A binder for this site faces a mixed surface. Oily side chains on the target's helices lie near exposed strand backbone and charged loops, and covering one kind of group risks burying another without a partner. The target is an acetyltransferase from Paracoccaceae, possibly one domain of it, and the binder is an 88-residue minibinder. Nothing here is measured: every structure and effect is a prediction.

Target: MDADGVRRIVAHGGLLPRKRRRAHVGEVVLIVHDDHVGRGYGASVLRALLDLADNWLGLRRLELEVNADNLFAIRLYERHGFVVEGTKRGDVLRAGELIDSHVMGRLRDTPQRKTVQPGETG

Starting binder: SKNDEKFESIVLVVSLLIEQIAYLLEEDEISKEQVDRIHDAAKDLLDRLDILINSNKFSDDQKKTYKKLKKDLKKVLKKFIKKFLKKN

A model of the two together, with the target as the first chain:
Amino acid sequence: MDADGVRRIVAHGGLLPRKRRRAHVGEVVLIVHDDHVGRGYGASVLRALLDLADNWLGLRRLELEVNADNLFAIRLYERHGFVVEGTKRGDVLRAGELIDSHVMGRLRDTPQRKTVQPGETG
Amino acid sequence: SKNDEKFESIVLVVSLLIEQIAYLLEEDEISKEQVDRIHDAAKDLLDRLDILINSNKFSDDQKKTYKKLKKDLKKVLKKFIKKFLKKN
């Protein structure tokens, strides 16, 4: 990324769109280079991706996969409204070992149907 | 400053859209809904950049950056339109 604010690529992010009846869904891809882990760049890129998804692209759901032992990333995603929705056992091979991955999802606040009359909600 | 934070946020959002468009240009097929969303977002951000360039709230260097982003976004948007809206 050569835009002002990030001269070197220290974190990489994107939204992978889905198709057809899933076109409202985006997949978040976020990679923070090892030299810059824990310096807040991942959070800044994530916030910009969410802004782009929510306010410019109008996506209603975002989803991602993350290694189950990456507690730092999971906590970051949870702070931004992602929820673990499932765990894929043995999804990733790393150094000869099978690693589980979580599927996490975030729903943008869709316009909730207002109750027809006050007091009708449960 | 508040204007500097706004500047940084806008730069990052526009840069990510440029990268998103560049990524999509490598795809053979994307849905009509995705094409429309990208096209609308890019047009809206170009309009927003024009407002920011003409504002008295940003430094000359910041305006220069907005102008570069506008040029870069227009460039990738022209390719996007050619591939997905006009010539498929």

Mutations always refer to the binder. The starting design, which has no reliably modelled binding position, is the first running best.

## Mutant 1

Problem: What do E8K in helix 1 and K87N near the C-terminus do?

Solution: Predicted binding is stronger, and this mutant becomes the running best. Neither Lys8 nor Asn87 holds a steady contact with the target, so contacts do not explain the gain.

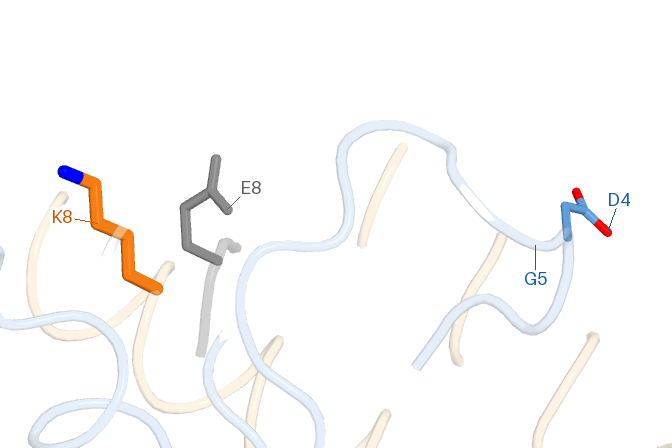
E8K near target Asp4 and Gly5, with the old side chain gray, the new one orange and target residues blue. These views use one predicted model apiece and draw its polar contacts as dashes; the description keeps to bonds found in a majority of the models.

## Mutant 2

Problem: How do L16A and L24Q, both in helix 1, compare?

Solution: The modelled interaction gets weaker, so both are dropped. Leu16 rests against target Gly13, Ala48 and Leu49, and Leu24 against target Pro17, whereas the mutant has no dependable placement. Shortening one leucine and making the other polar probably sacrifices hydrophobic contact.

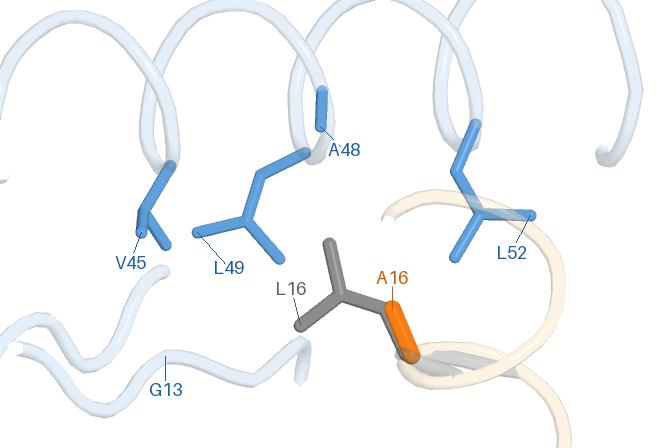
L16A overlaid on the earlier pose, with target Gly13, Ala48 and Leu49.

## Mutant 3

Problem: What follows from E19Q in helix 1 and D40H in helix 2?

Solution: The prediction is about level, and the running best stays. Glu19 grazes target Met1, Asp2 and Gly13, while Gln19 grazes target His12 and Gly13. Asp40 has no steady partner, and His40 only brushes target Arg113. Such marginal contacts plausibly count for little.

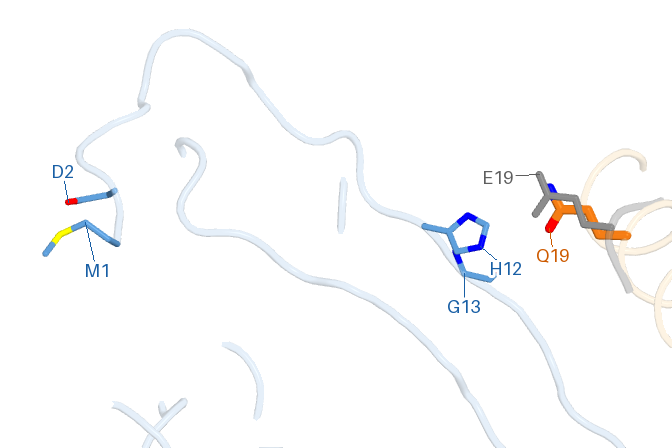
E19Q with target Met1, Asp2, His12 and Gly13.

## Mutant 4

Problem: How does helix 1 respond to E5D, L17Q and L24E?

Solution: This mutant scores below the running best and is set aside. Glu5 has no steady contact, but Leu17 meets target Leu52 and Leu24 meets target Pro17. Polar replacements are costly to bury against hydrocarbon, which may be why no clear docking remains.

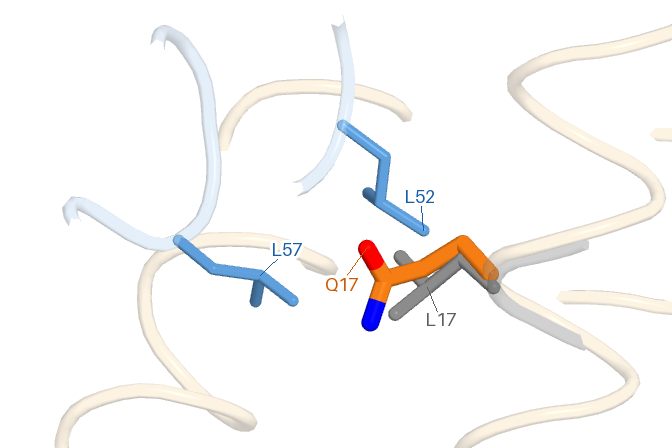
L17Q overlaid on the earlier pose, with target Leu52 and Leu57.

## Mutant 5

Problem: What happens with S9I and L16N in helix 1, plus Q34N and D36N in helix 2?

Solution: The mutant is predicted to bind worse and is not kept. Its placement is uncertain. In the running best, Ser9 skims target Asp51, Gln34 skims target Pro17, Arg18 and Ala23, and Asp36 has no steady partner. L16N is the likeliest culprit, since asparagine is a polar, helix-weakening substitute for the leucine against target Ala48 and Leu49.

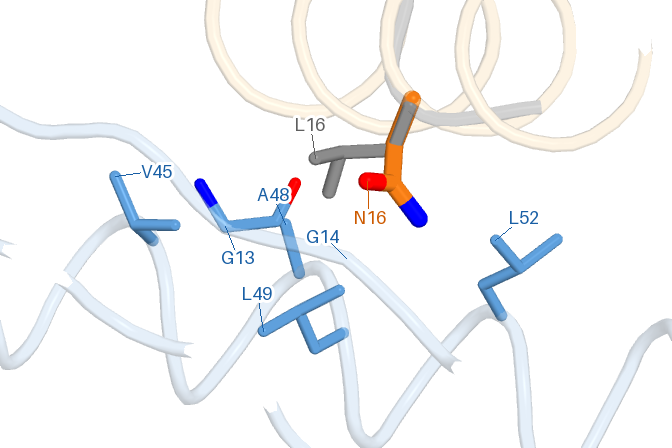
L16N overlaid on the earlier pose, with target Gly13, Ala48 and Leu49.

## Mutant 6

Problem: Where do S9A, Q20A, I38Y and R48K, spread over both helices, leave the design?

Solution: It comes out behind in the prediction, and the running best stands. Gln20 hydrogen-bonds to the backbone of target Leu15, which alanine's side chain cannot do, and Ile38 lies against target Leu57. Ser9 and Arg48 make little or no contact. With no trustworthy pose for the mutant, blame cannot be assigned.

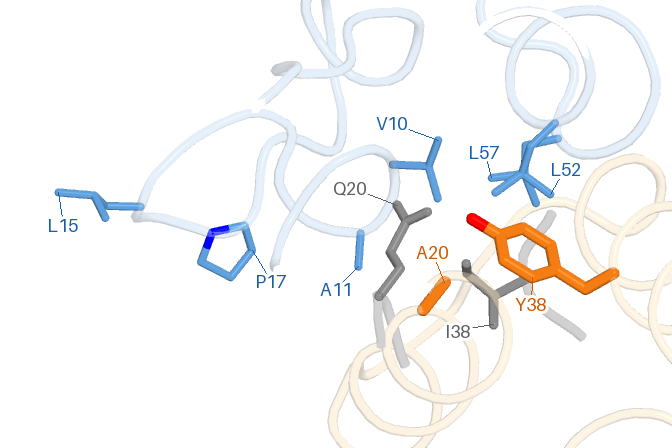
Q20A and I38Y with target Leu15, Pro17 and Leu57.

## Mutant 7

Problem: What is the effect of E5Q, L12R and L17F in helix 1 with A41L in helix 2?

Solution: Predicted binding is weaker, and none is retained. Leu12 touches target Ala48, Leu17 target Leu52, and Ala41 target Trp56, while Glu5 has no steady contact. A charge at position 12 or added bulk at 17 or 41 could spoil this nonpolar fit, and the mutant finds no convincing position.

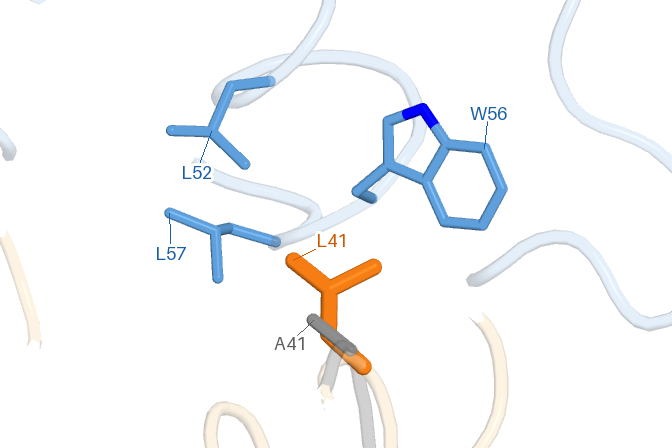
A41L overlaid on the earlier pose, with target Leu52, Trp56 and Leu57.

## Mutant 8

Problem: How does Y23N in helix 1 fare alongside L45I and R48K in helix 2?

Solution: The mutant scores below the running best, which remains. Tyr23 lightly touches target Pro17, Leu45 leans on target Trp56, and Arg48 has no steady partner. The mutant's docking is unresolved. Losing the aromatic ring may matter, as may isoleucine's branching close to the helix backbone.

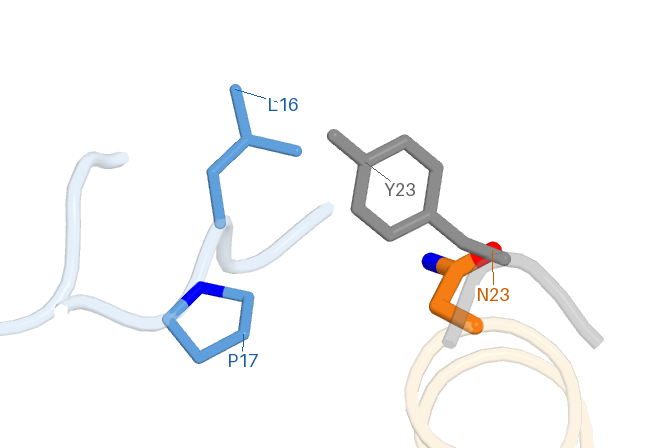
Y23N with target Leu16 and Pro17.

## Mutant 9

Problem: What comes of pairing L16A and Q20A, a turn apart on helix 1?

Solution: The modelled interaction gets weaker, and the pair is discarded. Alanines cannot reproduce Leu16's reach toward target Gly13, Ala48 and Leu49 or Gln20's hydrogen bond to target Leu15, and no reliable pose emerges. L16A is shared with mutant 2, which casts suspicion on it without isolating it.

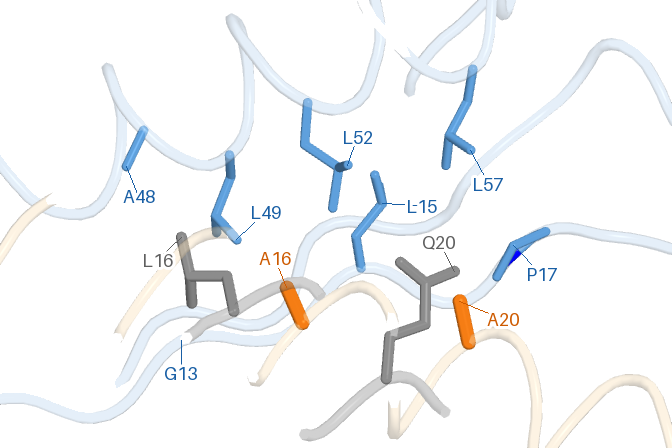
L16A and Q20A with target Gly13, Leu15, Ala48 and Leu49.

## Mutant 10

Problem: What do V13D, S15R and Y23Q in helix 1 and L45P in helix 2 produce?

Solution: This set is predicted to bind worse and goes no further. Val13 nestles against target Ala48, Asp51 and Leu52, where aspartate would risk burial beside a like charge. Proline could kink helix 2 where Leu45 meets target Trp56. Either might explain the lack of a settled pose, while Ser15 and Tyr23 only graze the target.

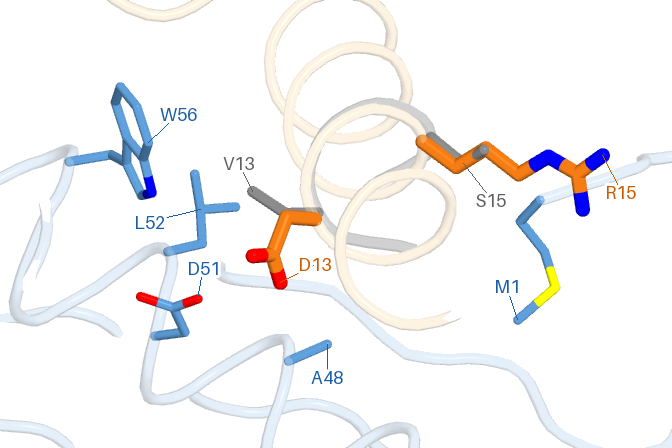
V13D and S15R overlaid on the earlier pose, with target Met1, Ala48, Asp51 and Leu52.

## Mutant 11

Problem: How does helix 2 take R37I and A41I?

Solution: The mutant comes out behind in the prediction and is not adopted. Arg37 lies on target Leu57 and hydrogen-bonds to the backbone of target Leu57 and Gly58. Isoleucine cannot supply those bonds, and at position 41 it may crowd target Trp56. The mutant has no credible docking to distinguish these explanations.

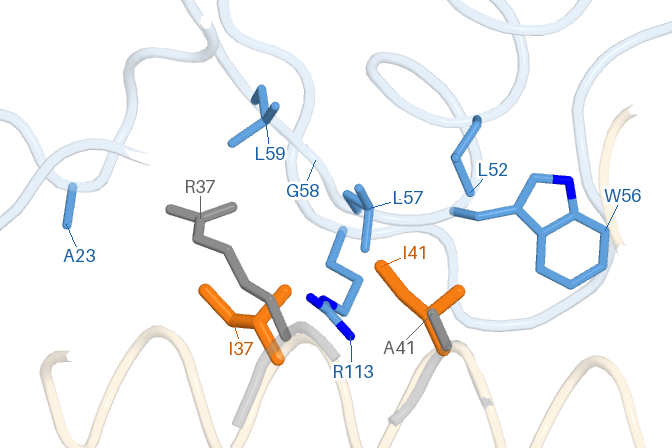
R37I and A41I overlaid on the earlier pose, with target Trp56, Leu57 and Gly58.

## Mutant 12

Problem: What results from E19Q and Q20A in helix 1 with I38Y in helix 2?

Solution: Predicted binding is far stronger, and all three enter the running best. The binder shifts position. Ala20 gives up the hydrogen bond to target Leu15 and sits against target Pro17. Tyr38 keeps isoleucine's contact with target Leu57 and also reaches target Pro17, while Gln19 brushes target Gly13 and Gly14.

A small residue may let the binder close around the proline, a good partner for an aromatic ring. Yet Q20A and I38Y also appear in mutant 6, and E19Q in mutant 3, without a gain, so the benefit seems to depend on the combination.

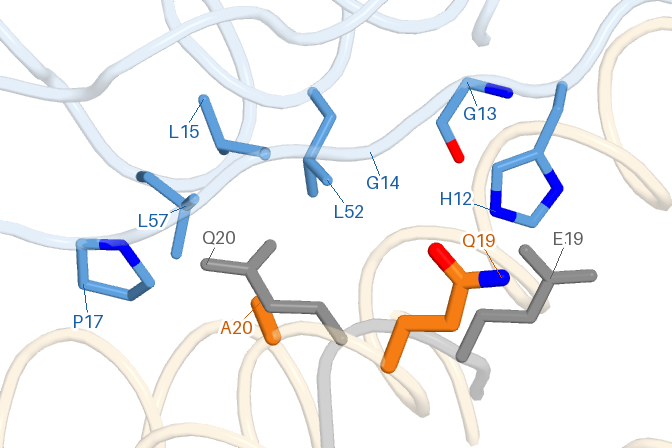
E19Q and Q20A with target Gly13, Gly14, Leu15 and Pro17.

## Mutant 13

Problem: What do K6P in helix 1, E27M in the following loop and A41K in helix 2 do?

Solution: The modelled interaction gets much weaker, leaving the running best unchanged. Methionine cannot keep Glu27's salt bridge with target Lys19, and lysine puts length and charge where Ala41 meets target Trp56. Lys6 has no steady contact, but proline could disturb its helix. Any of these might account for the loss of a defined pose.

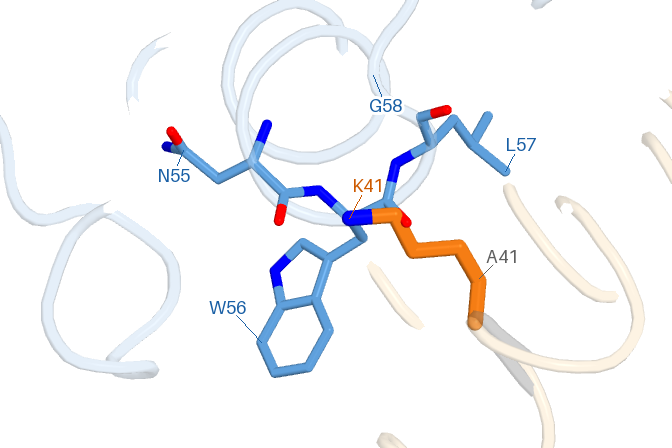
A41K overlaid on the earlier pose, with target Asn55, Trp56 and Leu57.

## Mutant 14

Problem: How do E27D in the loop and R37I in helix 2 compare?

Solution: Predicted binding is essentially unchanged, and neither is carried forward. Asp27 preserves the salt bridge with target Lys19. Ile37 loses arginine's hydrogen bonds to the backbone of target Ala23 and Leu57 and its contact with target Leu59, but rests on target Ala23 and Leu57. Those bonds appear dispensable, which points toward A41I in mutant 11, although the background differs.

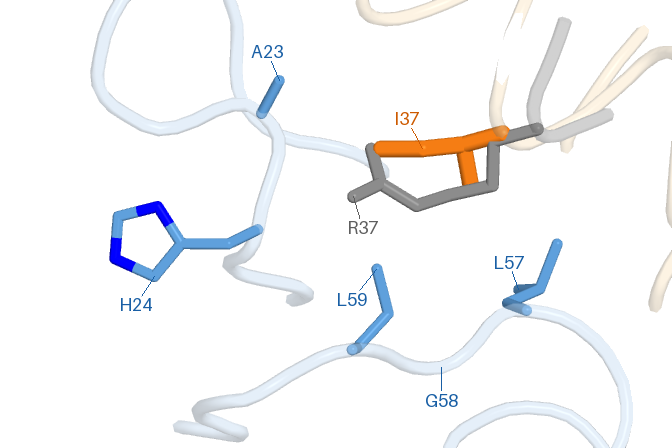
R37I with target Ala23, Leu57 and Leu59.

## Mutant 15

Problem: What happens with Y23E in helix 1 and R37W in helix 2?

Solution: The mutant scores far below the running best and is dropped. Tyr23 now covers target Leu16 and Pro17, nonpolar partners ill suited to glutamate. Tryptophan may also be too bulky beside target Leu57, where arginine and isoleucine both fit. The mutant cannot be placed with confidence.

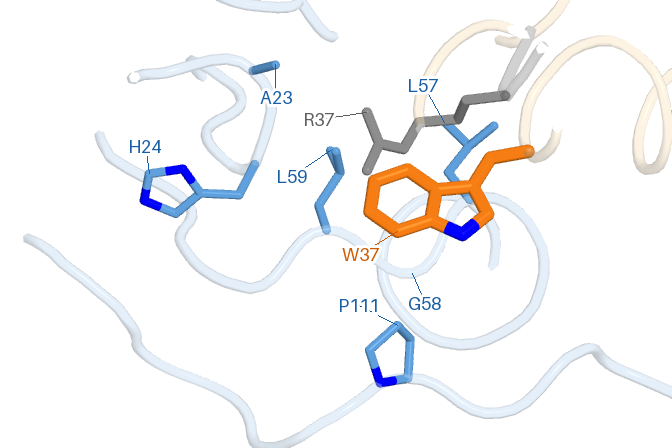
R37W with target Ala23, Leu57 and Leu59.

## Mutant 16

Problem: What is the effect of L12M, L16M and L17V in helix 1 with L45I in helix 2?

Solution: The design is predicted to bind much worse, so the leucines stay. Met12 still meets target Val45 and Ala48, Val17 target Leu52, and Ile45 target Trp56. Met16 adds target Leu52 to Ala48 and Leu49, while the binder's Val13 loses target Asp51. These modest differences hardly explain so large a drop, though leucine's shape may fit more snugly.

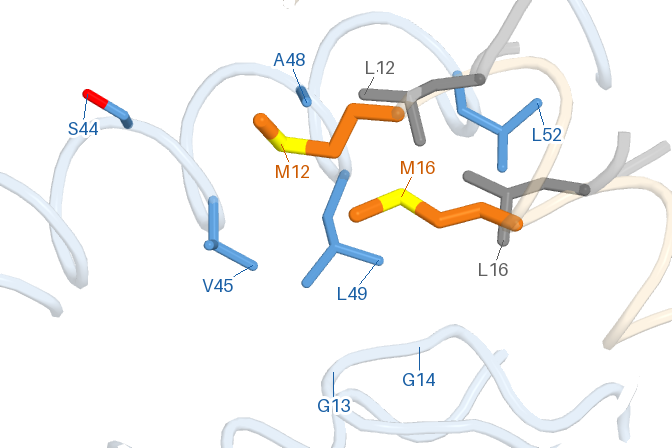
L16M and L12M with target Val45, Ala48, Leu49 and Leu52.

## Mutant 17

Problem: What follows from V13L in helix 1 and R37I, H39K and D47K in helix 2?

Solution: The mutant comes out ahead in the prediction and becomes the running best. As the pose shifts, Leu13 keeps target Leu52 and trades valine's contacts with target Ala48 and Asp51 for Trp56. Ile37 retains only target Leu57, and positions 39 and 47 still lack steady partners. Leu12 gains target Ser44, while Gln19 settles on target Gly14 and hydrogen-bonds to the backbone of target Leu15. Leucine's longer reach is a plausible contributor, but it is not isolated.

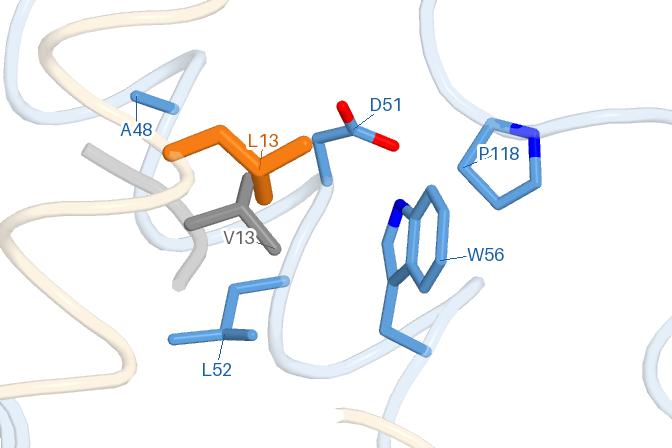
V13L with target Ala48, Asp51, Leu52 and Trp56.

## What the predictions favor

Mutant 17 is the overall best, with a confidently modelled interface and far stronger predicted binding than the start. It carries E8K, V13L, E19Q, Q20A, R37I, I38Y, H39K, D47K and K87N.

Final binder: SKNDEKFKSIVLLVSLLIQAIAYLLEEDEISKEQVDIYKDAAKDLLKRLDILINSNKFSDDQKKTYKKLKKDLKKVLKKFIKKFLKNN

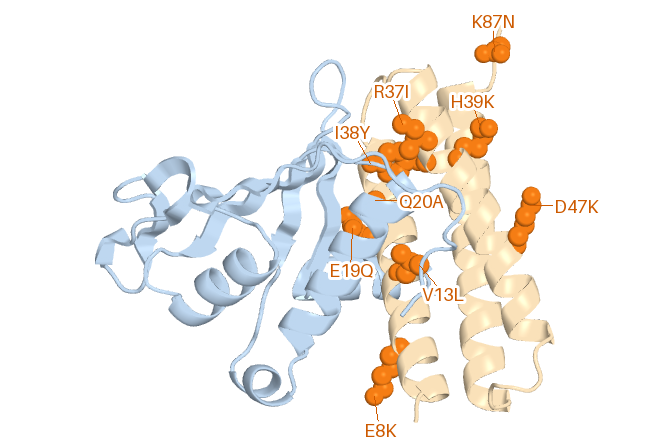
The final complex, with the target pale blue, the binder pale orange and side chains that differ from the start as orange spheres.

The predictions favor leucines at binder positions 12, 13, 16 and 17, covering target Val45, Ala48, Leu49, Leu52 and Trp56. Around target Pro17, they favor a small Ala20 with aromatic Tyr23 and Tyr38 and nonpolar Leu24. On helix 2, a small Ala41 and Leu45 meet target Trp56, while Ile37 and Tyr38 cover target Leu57.

Polar partners complete the modelled interface. Gln19 and Gln34 bond to the backbone of target Leu15 and Arg18, respectively, and an acid at position 27, glutamate or aspartate, pairs with target Lys19.

Because every mutant combines mutations, the warnings are inferences. The predictions disfavor shortening the interface leucines or making them polar, enlarging Ala41, replacing Tyr23 with a smaller polar residue, and putting proline in the helices. Even swapping several leucines for similar hydrophobic residues can carry a large predicted cost.